Side-chain preferences of a nanobody modelled against an mRNA interferase

The surface of the mRNA interferase covered by this nanobody is built from several strands and their adjoining loops, and it mixes nonpolar side chains with charged and polar ones. None of the nanobodies described here has been made or assayed, so every structure and every effect on binding is a prediction.

The target sequence is: MKRGEVWLTQLDPTIGSEIQKTRPTLIVSPDQLNGILPLVTIVPLTSGSRRARFHVPVHFAGKDGYIVVEQMRSLDKRRLVRRLGVIDSDELSHTFDALKLYFAP

The starting nanobody sequence is: EVQLVESGGGLVQPGGSLTLSCAASGSTDVILYSAWYRQAPGKKRELVAGIDFKGSTDYADSVKGRFTISRDNAKNSVYLQMNSLRAEDTAVYYCAVVYWDITGKAHWGQGTLVTVSS

Structure prediction before any mutation:
Amino acid sequence: MKRGEVWLTQLDPTIGSEIQKTRPTLIVSPDQLNGILPLVTIVPLTSGSRRARFHVPVHFAGKDGYIVVEQMRSLDKRRLVRRLGVIDSDELSHTFDALKLYFAP
Amino acid sequence: EVQLVESGGGLVQPGGSLTLSCAASGSTDVILYSAWYRQAPGKKRELVAGIDFKGSTDYADSVKGRFTISRDNAKNSVYLQMNSLRAEDTAVYYCAVVYWDITGKAHWGQGTLVTVSS
Repeated sequence: MKRGEVWLTQLDPTIGSEIQKTRPTLIVSPDQLNGILPLVTIVPLTSGSRRARFHVPVHFAGKDGYIVVEQMRSLDKRRLVRRLGVIDSDELSHTFDALKLYFAP
Repeated sequence: EVQLVESGGGLVQPGGSLTLSCAASGSTDVILYSAWYRQAPGKKRELVAGIDFKGSTDYADSVKGRFTISRDNAKNSVYLQMNSLRAEDTAVYYCAVVYWDITGKAHWGQGTLVTVSS
């Protein structure tokens, strides 16, 4: 599990083999922590119209959408079911720019 | 609305083979993941095999080497080839699909019964 990877992530209250309430999410937590802690921090991918300046355009699995940084969550690694791939380095860089903008005083 | 139609279940002798099919319709969205689950009487539904949008597969340990999942993107269909069937494989088999954009729920078929008996 590395920063910049997109995973199918289980958001159900039950952790297990079922795929109910599963979404594509981007890992944004640092790799040194991803290897140690039982938690990772993710931001989800979604489609539709851009609703904020800090929503980041993404092209993934042949589809355009947005990385929605304000929906950032910290969750148990066991909820990451399947690695789907990585986003482009530019998209990842823009995600951190968006996080800085979102949290700016 | 998304519809999943499963077929190919039936009665087969131990050591026999079956091919299950699942055709998805009702959405033009990208399918990120397709899977076969099974549920035996009195048991929890369990993952059998899965395949992602890149064609990468995963299998339950109990079926590795015997079962093969595949996709036909042109037909929006997923298949499960089941070889060397055992009595323990007797279950209702369900197809499940996760789309890129339709979040909060997997979409499930109605199930197809596989019975392995002499």

Residues are numbered sequentially along each chain, without an antibody numbering scheme. Each variant is made from, and compared with, the best design so far, called the parent sequence.

Changing lysine 54 to glutamate in CDR2 gives a variant that ranks far worse. In the parent sequence, Lys54 hydrogen-bonds to the backbone of target Leu84 while lying near the like charge of Arg83. Glutamate might seem a better neighbour for arginine, but it cannot donate a hydrogen bond, which may matter here. The variant has no reliable modelled position on the target.

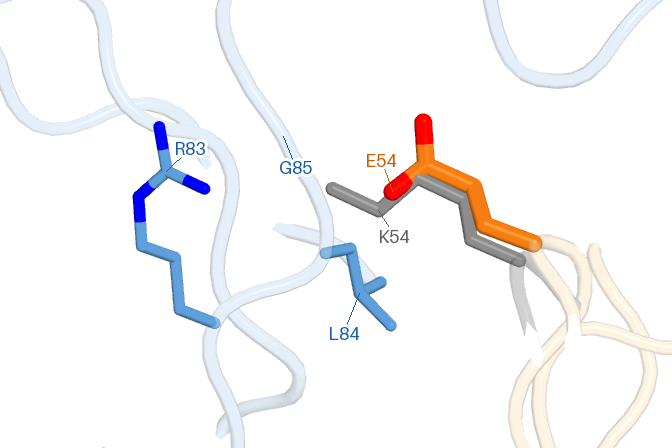
Lysine 54 to glutamate, with the old side chain in gray, the new in orange, and target Arg83, Leu84 and Gly85 in blue. Throughout, dashed lines are the polar contacts of just the one model drawn; the text follows the consensus of the predictions, so the two can differ.

Substituting lysine 105 to isoleucine in CDR3 leaves the ranking about the same. Lysine only grazes target Lys21, and isoleucine only grazes Lys21 and Thr22, suggesting a peripheral position. A new salt bridge from binder Asp101 to target Lys63 brings no net gain, and lysine stays.

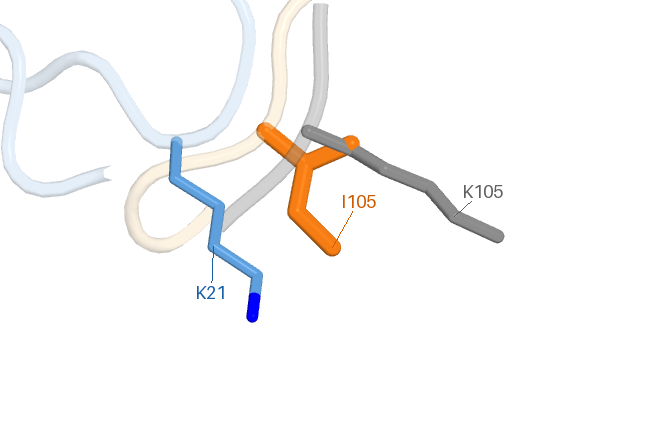
Lysine 105 to isoleucine, beside target Lys21.

With tyrosine 33 to phenylalanine in CDR1 and aspartate 58 to phenylalanine in CDR2, the nanobody is predicted to bind far worse. Tyr33 rests against target Leu8 and Arg82, and Asp58 forms a salt bridge with that arginine. Removing both polar groups may leave Arg82 poorly accommodated, but no dependable complex emerges and neither substitution can be blamed alone.

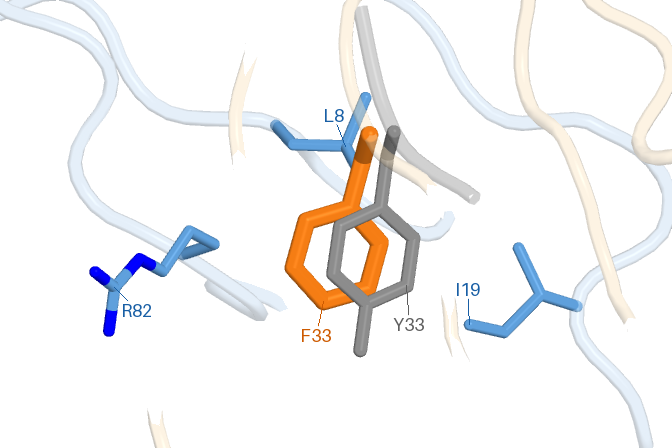
Tyrosine 33 to phenylalanine, with target Leu8, Ile19 and Arg82.

The modelled interface deteriorates on changing lysine 54 to glycine, and the placement of the binder becomes uncertain. Glycine avoids the like charge near target Arg83, but has no side chain to reach the Leu84 backbone and may loosen CDR2. Removing this positive charge appears to offer no net benefit.

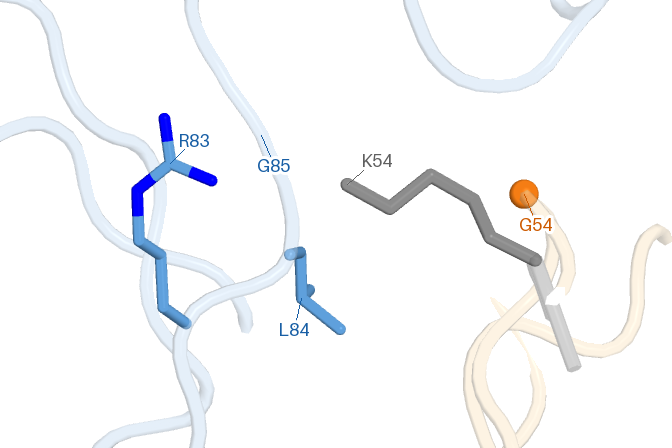
Lysine 54 to glycine, near target Arg83, Leu84 and Gly85.

Aspartate 52 to threonine, also in CDR2, ranks better and enters the parent sequence. Aspartate forms a salt bridge with target Arg82, whereas threonine lies against Leu84, a contact suited to its methyl group. Binder Leu32, Asp58 and Trp100 gain packing against target Leu84, Arg82 and Pro24, respectively, which may outweigh the lost charge pair.

Binder Lys54 no longer sits close to target Arg83, and the hydrogen bonds from Lys54 and Trp100 to the target backbone at Leu84 and Phe60 disappear. The Lys54 bond is therefore dispensable in this setting, and may not fully explain the earlier results there.

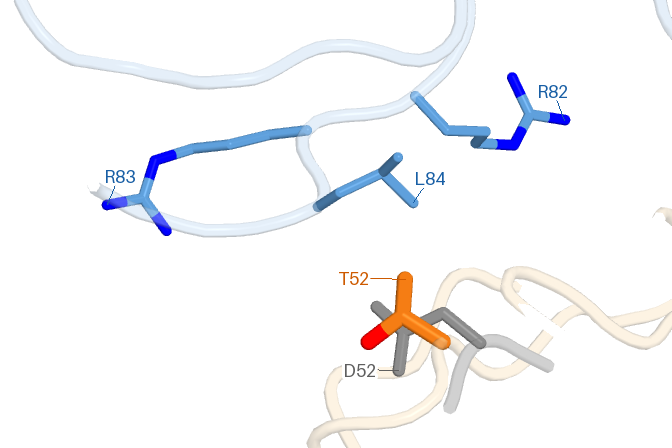
Aspartate 52 to threonine, with target Arg82, Arg83 and Leu84.

Combining phenylalanine 53 to isoleucine in CDR2 with alanine 106 to phenylalanine in CDR3 is predicted to diminish binding greatly. Phe53 covers target Phe60, Ala61 and Leu84, while Ala106 fits against Ile19 and Gln20 and pairs its backbone with that of Gln20. Lost aromatic packing or crowding of this pairing could be responsible, but the variant's structure is too uncertain to tell.

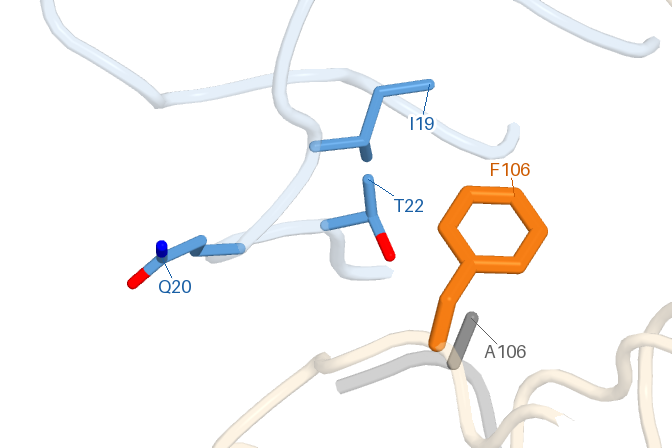
Alanine 106 to phenylalanine, with target Ile19, Gln20 and Thr22.

A variant carrying glycine 104 to tyrosine in CDR3 ranks worse. Glycine makes a backbone hydrogen bond with target Thr22; tyrosine instead lies against Arg23 and hydrogen-bonds to it. Although the backbone of binder Trp100 also gains a bond to target Lys63, the new contacts apparently fail to compensate for the close fit that glycine allows.

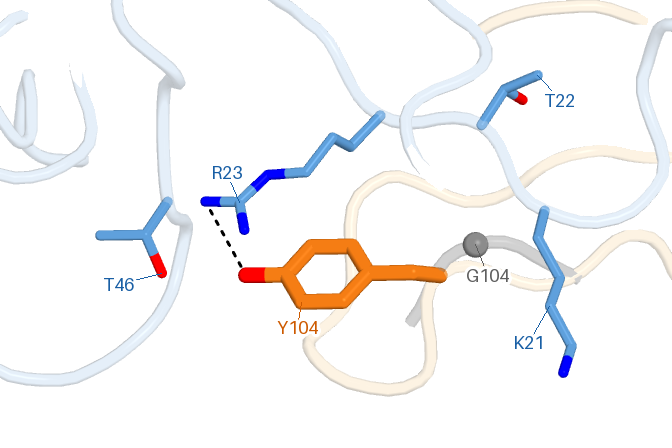
Glycine 104 to tyrosine, among target Lys21, Thr22, Arg23 and Thr46.

Two CDR1 substitutions, leucine 32 to valine and tyrosine 33 to glutamine, together rank far worse. Leu32 touches target Pro24 and Leu84, and Tyr33 now contacts Leu8, Ile19 and Arg82, with a hydrogen bond to the arginine. A shorter branch and a flexible amide probably cover this largely nonpolar patch less well, although no trustworthy binding arrangement is available to confirm it.

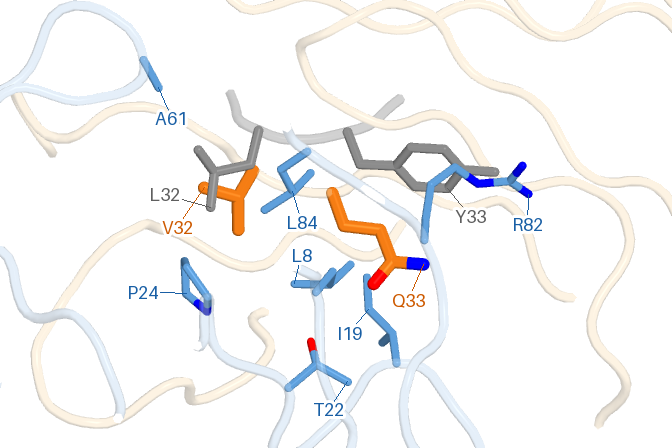
Leucine 32 to valine and tyrosine 33 to glutamine, with target residues including Leu8, Pro24, Arg82 and Leu84.

When phenylalanine 53 to valine is paired with valine 98 to histidine in CDR3, the modelled interface improves, and both are carried forward. Val53 keeps contact with target Ala61 but gives up Phe60 and Leu84. His98 retains the contact with target Leu8 and exchanges packing against Ile19 for a hydrogen bond to Thr22, which a valine side chain cannot make. Binder Tyr33 and framework Tyr37 also lose contact with target Ile19, and Tyr37 with Ser17. This variant alone cannot assign the gain to either substitution.

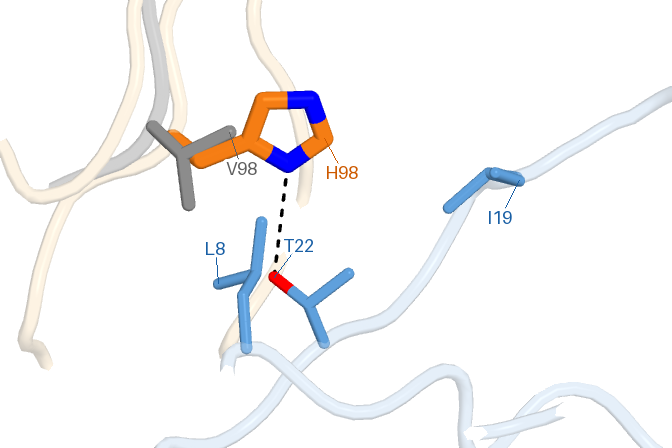
Valine 98 to histidine, with target Leu8, Ile19 and Thr22.

Tryptophan 100 to phenylalanine in CDR3 is predicted to diminish binding sharply. Tryptophan sits among target Pro24, Leu45, Thr46, Ser47, Phe60, Lys63 and Gly65, and hydrogen-bonds to the Leu45 backbone. Phenylalanine loses that bond and no longer reaches Phe60 or Gly65, suggesting that the site favors both the breadth of the indole ring and its NH group.

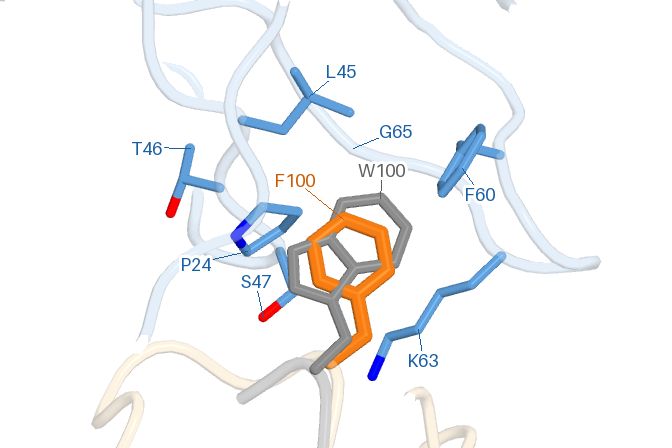
Tryptophan 100 to phenylalanine, with target residues including Pro24, Leu45, Phe60 and Gly65.

The variant with tyrosine 33 to methionine and, in CDR3, threonine 103 to tryptophan ranks far worse. Methionine preserves packing against target Leu8 and Arg82 but loses the hydrogen bond to Arg82. Thr103 only brushes target Lys21, and its bulky replacement finds no lasting partner. Binder Trp100 loses its bond to target Leu45 and its contact with Ser47, while binder Asp101 gains a hydrogen bond to Ser47 and a salt bridge with Lys63. The losses seem to dominate, whichever substitution causes them.

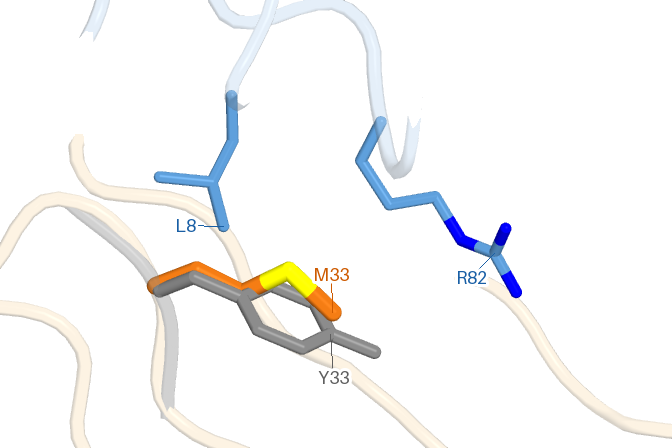
Tyrosine 33 to methionine, beside target Leu8 and Arg82.

On changing tryptophan 100 to tyrosine and alanine 106 to asparagine, the modelled interface deteriorates severely. Like phenylalanine, tyrosine misses target Phe60, Gly65 and the bond to Leu45. Asn106 keeps the backbone pairing with target Gln20, packs against that residue and adds a hydrogen bond to the Ile19 backbone. The earlier single substitution makes loss of tryptophan the likelier cause.

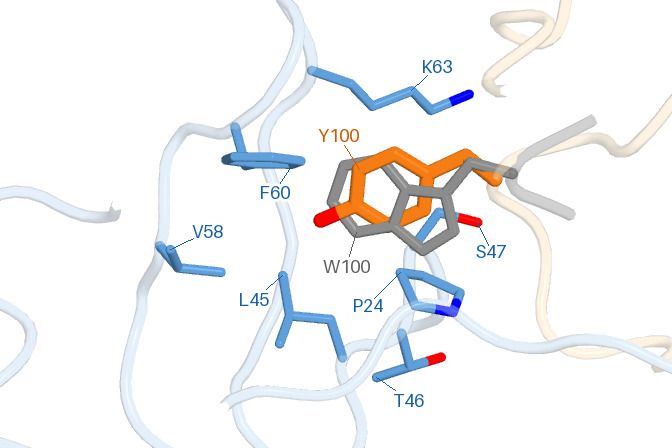
Tryptophan 100 to tyrosine, with target residues including Pro24, Leu45, Phe60 and Lys63.

With histidine 98 to serine, the nanobody is predicted to bind about equally well, and the parent sequence keeps histidine. Serine still touches target Leu8 but makes no hydrogen bond to Thr22, so neither that bond nor the ring appears essential.

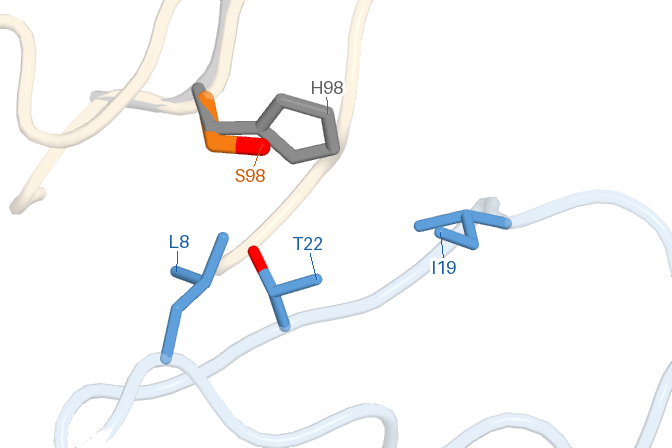
Histidine 98 to serine, with target Leu8, Ile19 and Thr22.

Reducing tryptophan 100 to threonine ranks far worse and leaves the binder without a well-defined placement. Threonine is presumably much too small to span the target from Leu45 to Phe60, consistent with the shortfall of both single-ring replacements.

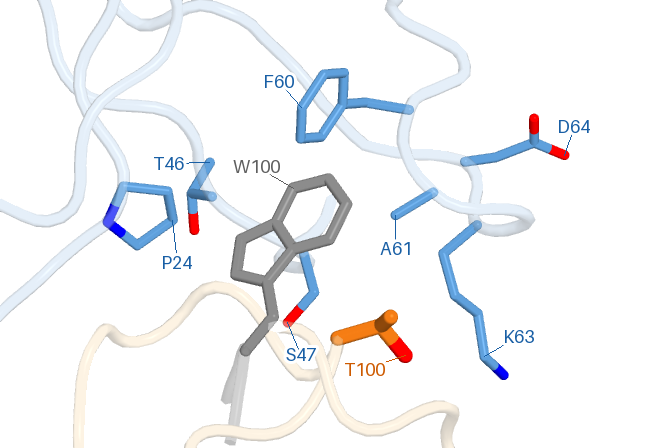
Tryptophan 100 to threonine, with target residues including Pro24, Ser47, Phe60 and Lys63.

Glycine 104 to alanine is predicted to diminish binding. The backbone bond with target Thr22 survives, and binder Asp101 gains a hydrogen bond to target Ser47, but binder Trp100 loses its bond to Leu45 and its contact with Gly65. Since tyrosine also ranks worse here, glycine may permit a CDR3 shape that even a methyl group disturbs.

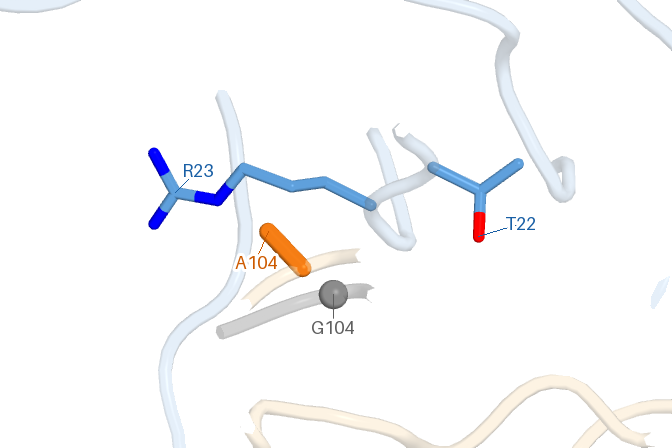
Glycine 104 to alanine, beside target Thr22 and Arg23.

Returning valine 53 to phenylalanine is predicted to boost binding, and the substitution is kept. Where valine reaches only target Ala61, the ring also covers Phe60 and Leu84, which probably accounts for the gain. Binder His98 adds packing against target Thr22, binder Val30 moves from Lys63 to Ala61, and binder Thr52 leaves Leu84. The earlier paired improvement thus appears to come from position 98, despite Val53, although the contacts do not explain why.

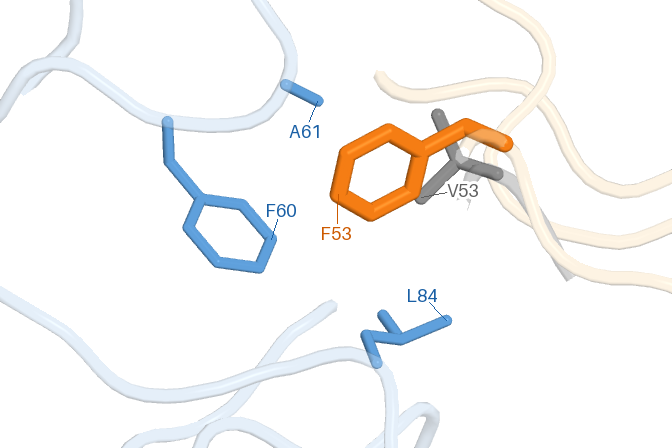
Valine 53 to phenylalanine, with target Phe60, Ala61 and Leu84.

This variant is the best of the series. It differs from the start by aspartate 52 to threonine and valine 98 to histidine, ranks far better, and has a confidently predicted interface.

Its sequence is: EVQLVESGGGLVQPGGSLTLSCAASGSTDVILYSAWYRQAPGKKRELVAGITFKGSTDYADSVKGRFTISRDNAKNSVYLQMNSLRAEDTAVYYCAVHYWDITGKAHWGQGTLVTVSS

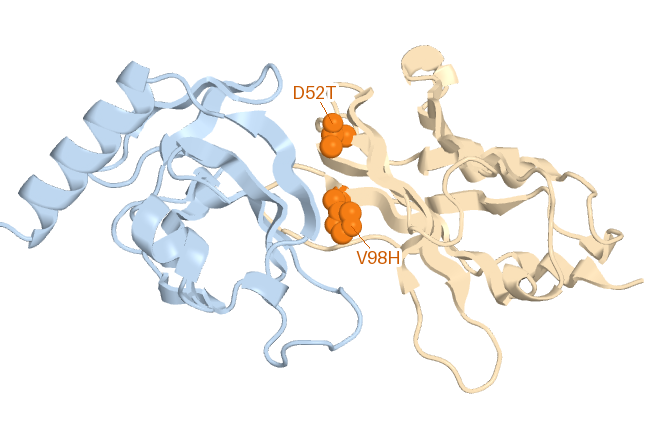
The final complex, with the target in pale blue, the binder in pale orange, and the substituted side chains Thr52 and His98 as orange spheres.

Against this target, the predictions favor tryptophan at binder position 100, spanning the site between target Pro24, Leu45 and Phe60, and phenylalanine at 53 over target Phe60, Ala61 and Leu84. They prefer neutral threonine to aspartate at 52, and histidine to valine at 98, where serine does about as well as histidine. Binder Gly104 and Ala106 pair with the target backbone at Thr22 and Gln20. Binder Leu32 and Tyr33 cover nonpolar surface, and Asp58 balances target Arg82, although the evidence for these three and for Ala106 comes only from paired substitutions. The changes to avoid, on these predictions, are a smaller residue at 100, an added side chain at 104, and glutamate or glycine in place of Lys54.